A phenylalanine at the end of an exposed strand is the landmark of this site, with side chains from both of the binder's helices gathered around it. It belongs to the target, an isochorismatase-like domain-containing protein from Pseudoalteromonas.

Target sequence: MDAIGNNNVIIIGFMTHMCVTFTAQGAFLRGNHATVVADACATRALQTSVSEVSALNLHSSALATINDLYAVVVPSAAELSD

Starting minibinder, 83 residues: DHKLIIRGAFPKESVTDFMRSRKDKQLEVVRVFLERRGAVDIDEIVSRVRSMIDEMLEEGQGAFLIRVNEDTGRVEIERRSFN

Co-folded model of the target and the binder:
Amino acid sequence: MDAIGNNNVIIIGFMTHMCVTFTAQGAFLRGNHATVVADACATRALQTSVSEVSALNLHSSALATINDLYAVVVPSAAELSD
Amino acid sequence: DHKLIIRGAFPKESVTDFMRSRKDKQLEVVRVFLERRGAVDIDEIVSRVRSMIDEMLEEGQGAFLIRVNEDTGRVEIERRSFN
């Protein structure tokens, strides 16, 4: 298992902070480092009893969380490695 | 004191214009990826993904993990959703 993403596996979808994140974590637990393609993901603003988080900030934070351990994150298809 | 708010399933009404705007990009990303990996049946797979994206938008959530077998070009799609 290597720290570089698997060139044969991508993840896209909604919401960046939920299904996308959990899919990336699930792949990681199975020994895969998939690549999350950021502009093929989206989310919505979220409000808790503690704070409100805009859609853009939530999206960015989720991608950072994913990239911290679970998957490679690239901005677009152009950045997919060969 | 703030009350603990526990949320269940995501409401369908939470789908935003931002999420809807991603459909064309999602299809483009899938096609580019499949082409770069030498996948077989690319047009058929993109068509299936289009229908699956429509379902995700109707449900308000969903993600795909898409894998191409380097040796055969066969594509596997794993869908995750909370419905």

That landmark is the target's Phe14. The binder's first strand pairs with the target's backbone from Asn8 to Phe14, while its first helix lies across the target's Val37, Ala40 and Ala42. All structures here are computed, and each change in binding is a model's estimate, not a measurement. Every swap is made in the binder, on the running best.

## Trial 1: Position 65

What does L65M do in the pairing strand? The modelled interface holds level. Leu65 rests against the target's Val9, Ile11 and Thr23. Methionine, also hydrophobic, keeps Val9 and Ile11 but loses Thr23, and the starting design stays.

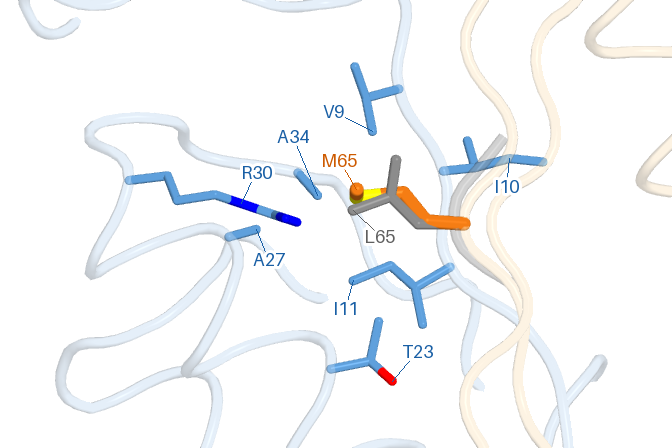
L65M near the target's Val9, Ile11 and Thr23, with the old side chain gray, the new one orange and target residues blue. Here and below, any dashes link polar atoms that lie close in one sampled model; the text counts only contacts that most of the models share.

## Trial 2: Position 64

How does F64L fare next door? The modelled interface improves. Both residues hydrogen-bond through the backbone to the target's Ile12 and pack against it, so the contacts alone don't explain the gain. Perhaps an aliphatic side chain fits there more easily than a rigid ring. Leu64 joins the running best.

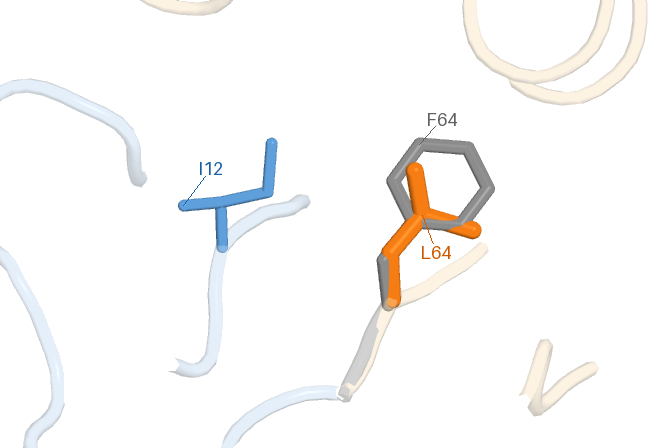
F64L beside the target's Ile12.

## Trial 3: Position 70

What comes of reversing a loop charge with E70K? Predicted binding is about the same. Glu70 lies against the target's Asn8, which lysine only grazes. That contact seems to count for little, and the swap is dropped.

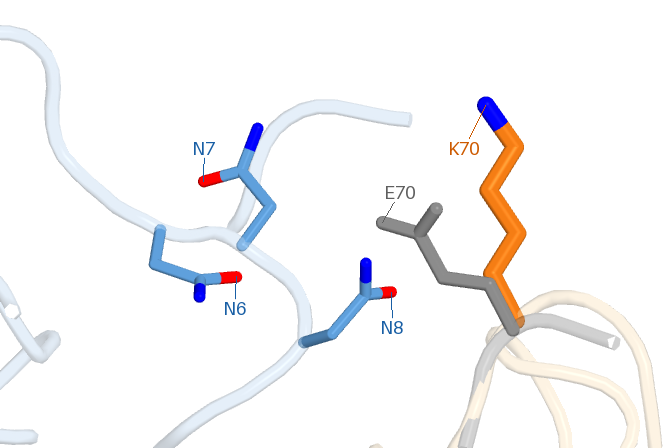
E70K near the target's Asn6, Asn7 and Asn8.

## Trial 4: Positions 29 and 80

What happens with V29A+R80H? The pair is predicted to boost binding. In the first helix, Val29 touches the target's Val37, Ala40 and Ala77, whereas alanine keeps only Val37. Along that helix, the binder's Met19, Arg22 and Glu28 gain contacts, though its Phe33 and Arg36 lose some.

In the second strand, His80 retains the packing on the target's Thr23 without placing arginine's positive charge near the target's Arg30. A better-seated helix or reduced repulsion could explain the gain, and neither swap can take sole credit. Both are carried forward.

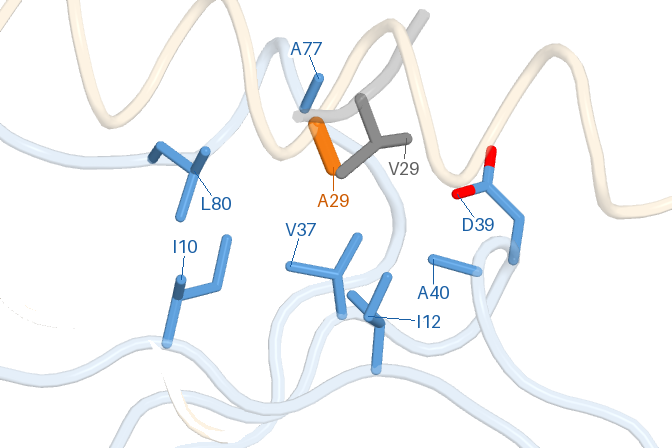
V29A among the target's Val37, Ala40 and Ala77.

## Trial 5: Position 10

Does F10Q, in a loop, make a difference? The design ranks about level. Phe10 only brushes the target's Arg44 and glutamine finds no lasting partner, so little is at stake. The running best stands.

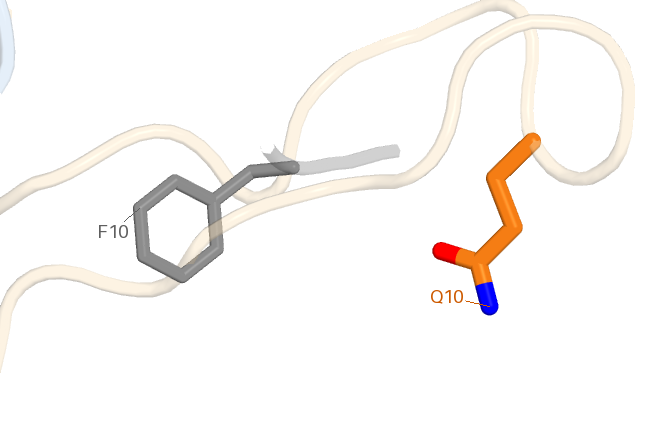
F10Q, with the old binder laid onto the new pose and no target residue near enough to draw.

## Trial 6: Position 57

What about L57N in the second helix? Predicted binding hardly moves. Asparagine lies against the target's Phe14 just as leucine does, suggesting that this side of the ring tolerates a polar neighbour. Leu57 stays.

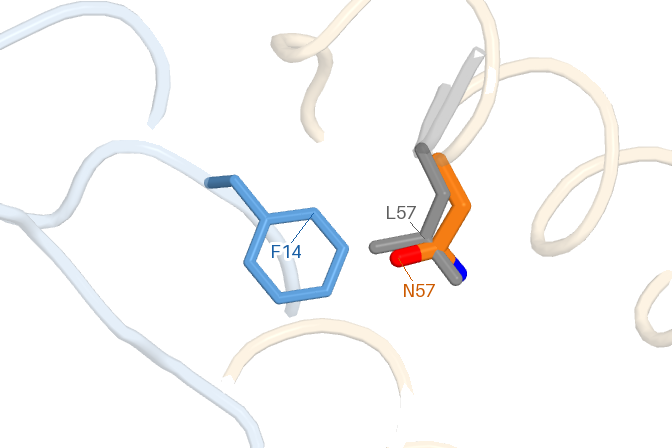
L57N beside the target's Phe14.

## Trial 7: Position 29

How does the first helix take A29F? The modelled interface deteriorates sharply. Where alanine touches just the target's Val37, phenylalanine also reaches Asp39, Ala40 and Ser76. But the binder shifts: its Gln26 leaves the target's Ile12, and its Met19 leaves the target's Met15. The ring probably needs more room than this spot offers, so its new contacts come at the expense of the helix's fit. Ala29 is retained.

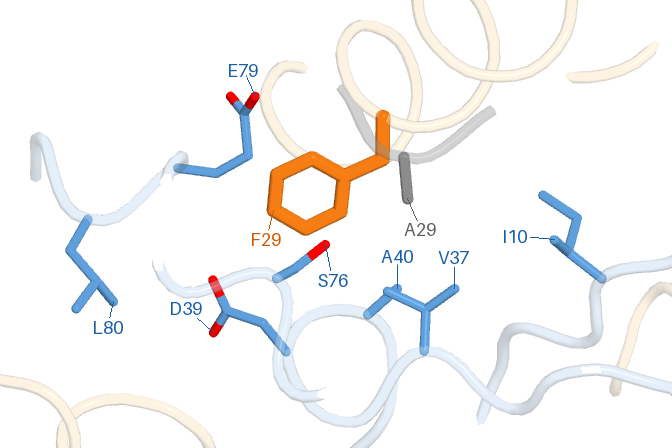
A29F among the target's Val37, Asp39, Ala40 and Ser76.

## Trial 8: Positions 33 and 78

Where does F33K+E78R lead? Predicted binding is weaker. Phe33 covers the target's hydrophobic Val9 and Ile10. Lysine gives up Val9, although it touches Leu80 and hydrogen-bonds to the backbone of Asn7. Meanwhile, the salt bridge from Glu78 to the target's Arg30 becomes an encounter between like charges. Either change could be costly, and neither is kept.

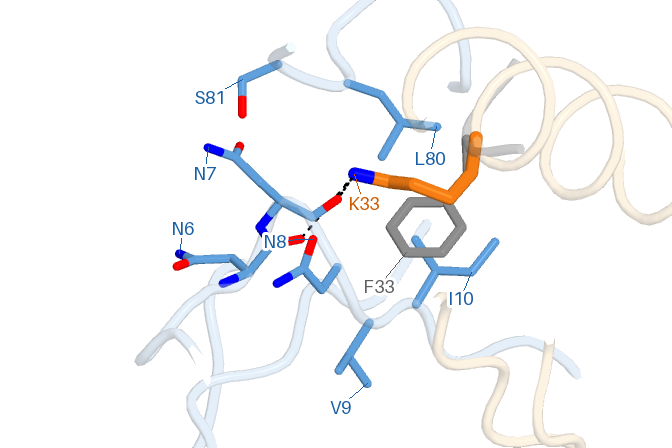
F33K near the target's Asn7, Val9, Ile10 and Leu80.

## Trial 9: Position 4

And L4M, near the binder's amino terminus? The ranking is essentially unchanged. Neither side chain keeps in touch with the target, which fits the outcome. Leu4 remains.

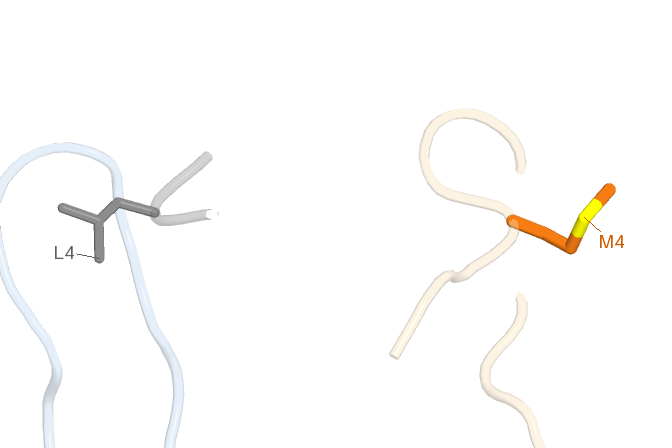
L4M, with the old binder overlaid on the new pose and no target residue within drawing range.

## Trial 10: Positions 18 and 26

What does F18W+Q26M bring to the first helix? The modelled interface neither improves nor deteriorates. Phe18 meets the target's Ala42 and His59, and the larger tryptophan adds Thr43 and Ala55. Methionine preserves Gln26's packing on the target's Ile12, Phe14 and Ala40 and adds Gly13, but forfeits the hydrogen bond to Ala40's backbone. Gains and losses may cancel, or each may be minor. The pair is set aside.

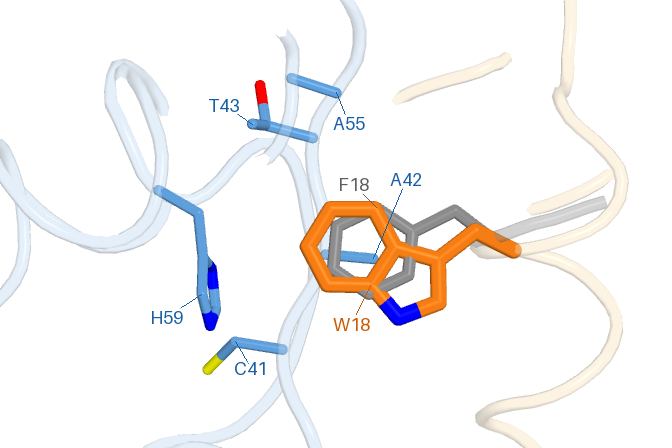
F18W near the target's Ala42, Thr43, Ala55 and His59.

## Trial 11: Positions 18 and 70

How does F18V+E70N compare? It ranks alongside the running best. Valine loses the target's His59 and scarcely reaches Ala42, while position 70 has only glancing contact with the target before and after. The ring at 18 appears dispensable, though the design stays as it is.

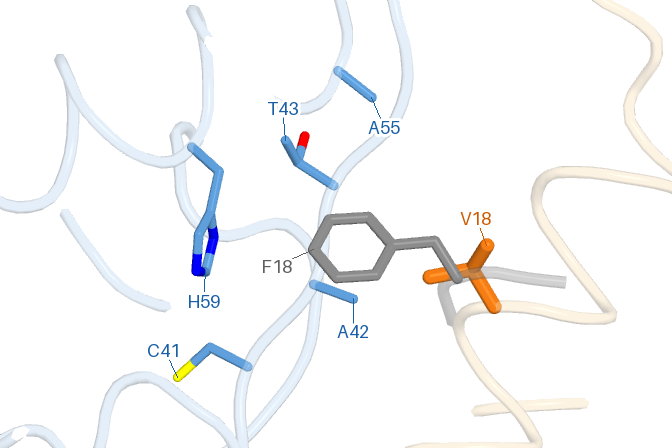
F18V near the target's Ala42 and His59.

## Trial 12: Positions 28 and 56

What follows from E28I+M56V? Predicted binding holds steady. Isoleucine loosens Glu28's contact with the target's Ala77, and valine, though shorter than methionine, still reaches the target's Phe14. That ring seems to accept varied partners from the second helix. Neither swap is adopted.

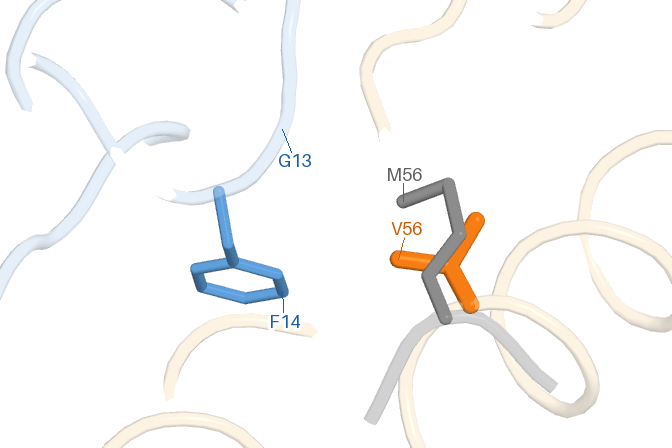
M56V beside the target's Gly13 and Phe14.

## Trial 13: Positions 6 and 69

Does I6H+N69T change the picture? The design ranks much as before. Position 6 stays clear of the target with either residue, and threonine loses only Asn69's faint touch on the target's Asn6. Both positions look peripheral, and the running best is unchanged.

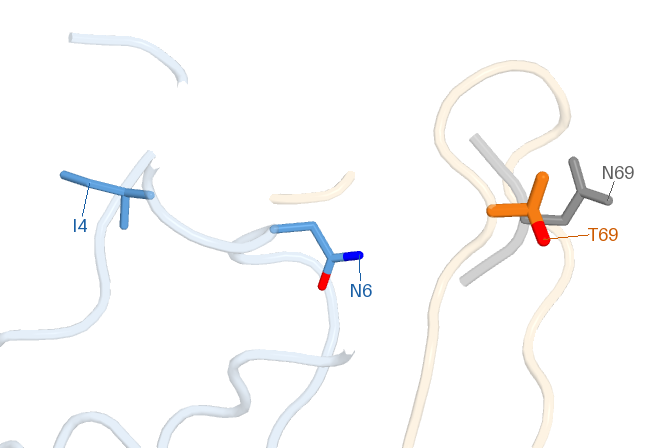
N69T near the target's Ile4 and Asn6.

## Trial 14: Position 64

What does L64M do to the strand? The modelled interface is comparable. Methionine maintains both the backbone hydrogen bond and the packing with the target's Ile12, consistent with an aliphatic side chain suiting this spot. Leu64 stays.

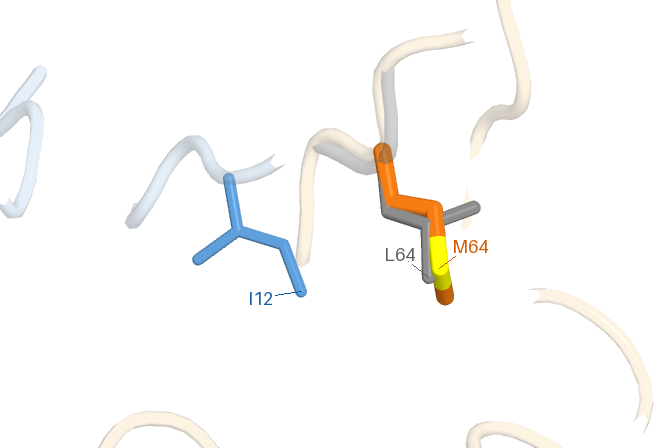
L64M beside the target's Ile12.

## Trial 15: Positions 64 and 67

And L64D+R67Y in the same strand? This pair is predicted to diminish binding. Aspartate loses Leu64's hold on the target's Ile12, backbone bond included. Tyrosine loses Arg67's packing on the target's Asn6 and Val9 and its hydrogen bond to Asn32. The binder moves into a different pose, so any relief of the repulsion between Arg67 and the target's Arg30 is not enough. A charge beside hydrophobic Ile12 is a plausible cause, but the two effects cannot be separated. Both swaps are discarded.

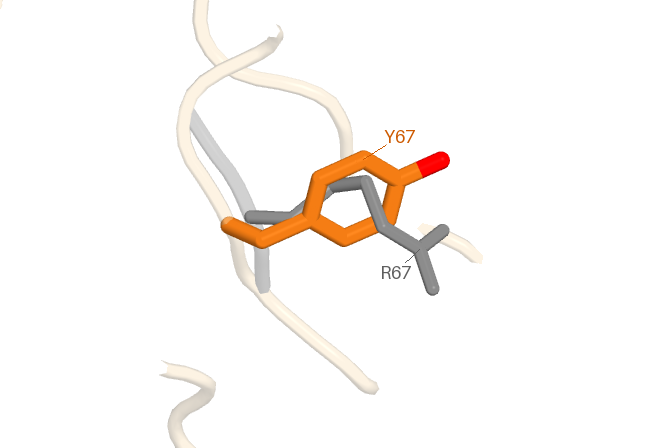
R67Y, with the old binder superimposed on the new pose and no target residue close enough to show.

## Trial 16: Position 18

What does F18I do by itself? Predicted binding is neither stronger nor weaker. Isoleucine leaves the target's His59 and only skims Ala42 and Thr43. With tryptophan and valine also tolerated in their pairs, hydrophobic bulk here seems to matter little. Phe18 remains.

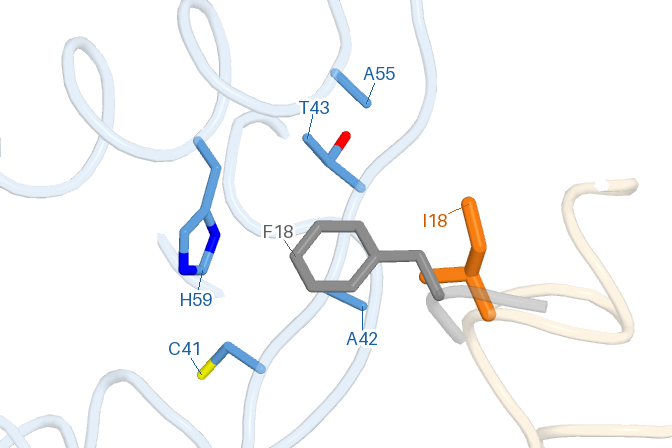
F18I near the target's Ala42, Thr43 and His59.

## Trial 17: Positions 64 and 78

How does L64V+E78N turn out? The ranking barely changes. Valine keeps the backbone bond and packing with the target's Ile12, while asparagine gives up the salt bridge to the target's Arg30. The binder's Arg67 also ceases to sit near Arg30, which may offset that loss. The bridge looks optional, suggesting that its loss alone does not explain trial 8. The pair is not kept.

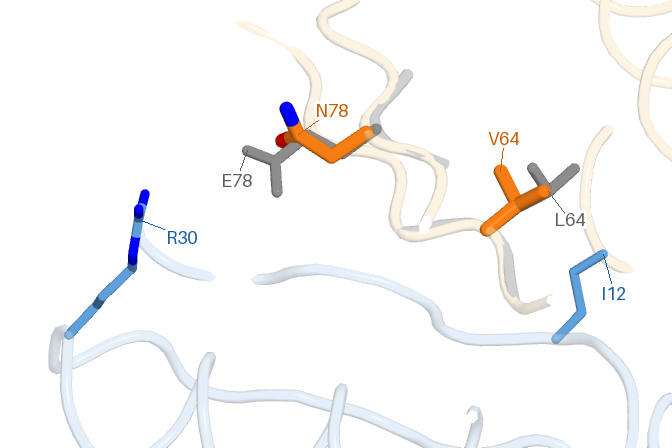
L64V+E78N with the target's Ile12 and Arg30.

## Trial 18: Positions 60 and 82

What of two loop swaps, G60N+F82I? The modelled interface stays on a par with the running best. Asparagine, like glycine, merely brushes the target's Met15. Isoleucine trades Phe82's packing on the target's Phe22 for light touches on Met18, Cys19 and Phe22, so the meeting of the two rings seems inessential. Neither swap goes forward.

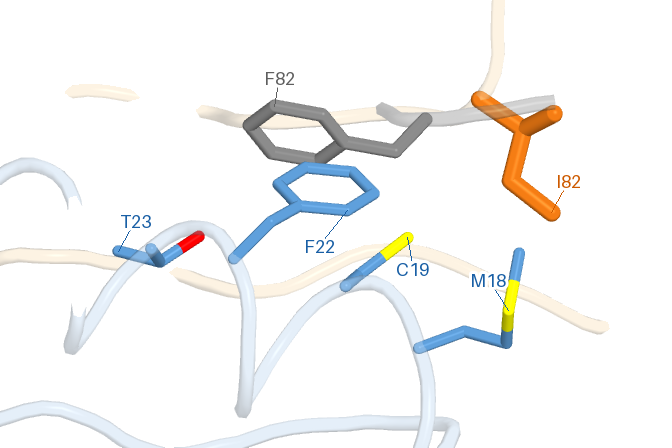
F82I near the target's Met18, Cys19 and Phe22.

## Trial 19: Positions 16 and 66

What is the effect of T16N+I66L? Predicted binding shows no clear change. Thr16 hardly reaches the target's Thr43 and Arg44, whereas asparagine hydrogen-bonds to Thr43's backbone. Leucine no longer holds Ile66's backbone bond and packing with the target's Ile10. One change may compensate for the other, but the contacts don't settle it. The running best stands.

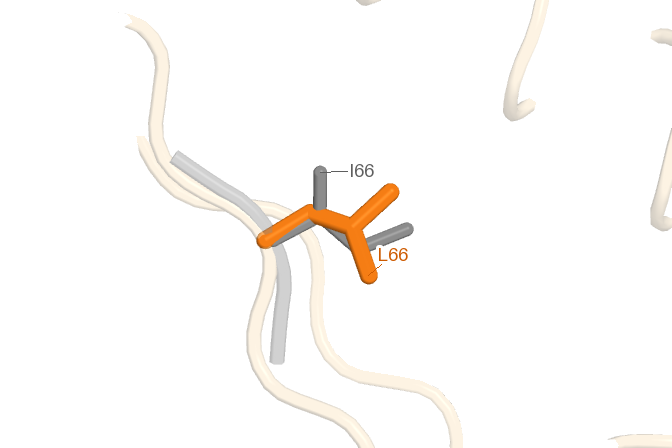
I66L, with the old binder laid over the new pose and no target residue near enough to draw.

## What the target wants

The best design overall comes from trial 4 and carries V29A+F64L+R80H. It ranks far higher than the start, and its interface is predicted with confidence.

Final sequence: DHKLIIRGAFPKESVTDFMRSRKDKQLEAVRVFLERRGAVDIDEIVSRVRSMIDEMLEEGQGALLIRVNEDTGRVEIERHSFN

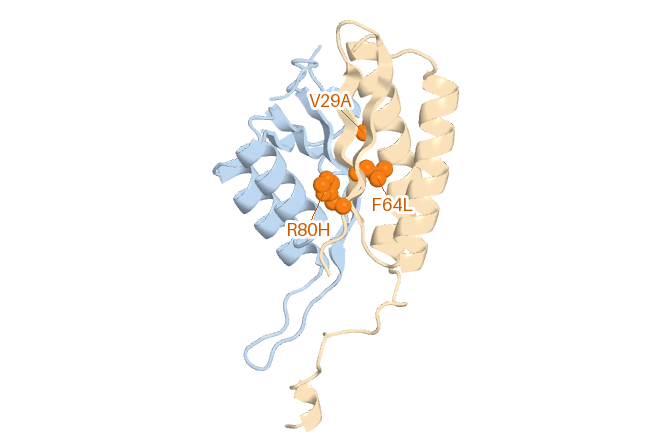
The final complex, with the target pale blue, the binder pale orange and the side chains that differ from the start as orange spheres.

The predictions favor a binder strand that pairs along the target's exposed edge, with Gly62, Leu64 and Ile66 hydrogen-bonding to the target's Phe14, Ile12 and Ile10. Position 64 does best with an aliphatic side chain: leucine outranks phenylalanine, and methionine or valine appears to serve as well. At 65, leucine or methionine covers the target's Val9 and Ile11.

In the first helix, they favor a small residue at 29, facing the target's Val37, and retain Phe33 over the target's Val9 and Ile10. Near the target's Arg30, they lean toward His80 and an acidic or neutral residue at 78, though this evidence comes from paired swaps. Positions 18, 56 and 57 and the loop positions tested are forgiving.

The clearest thing to avoid is a bulky ring at 29. The predictions also disfavor positive charges introduced together at 33 and 78, and aspartate at 64 combined with tyrosine at 67. Extra contacts are no guarantee of stronger predicted binding, especially when they move the binder out of place.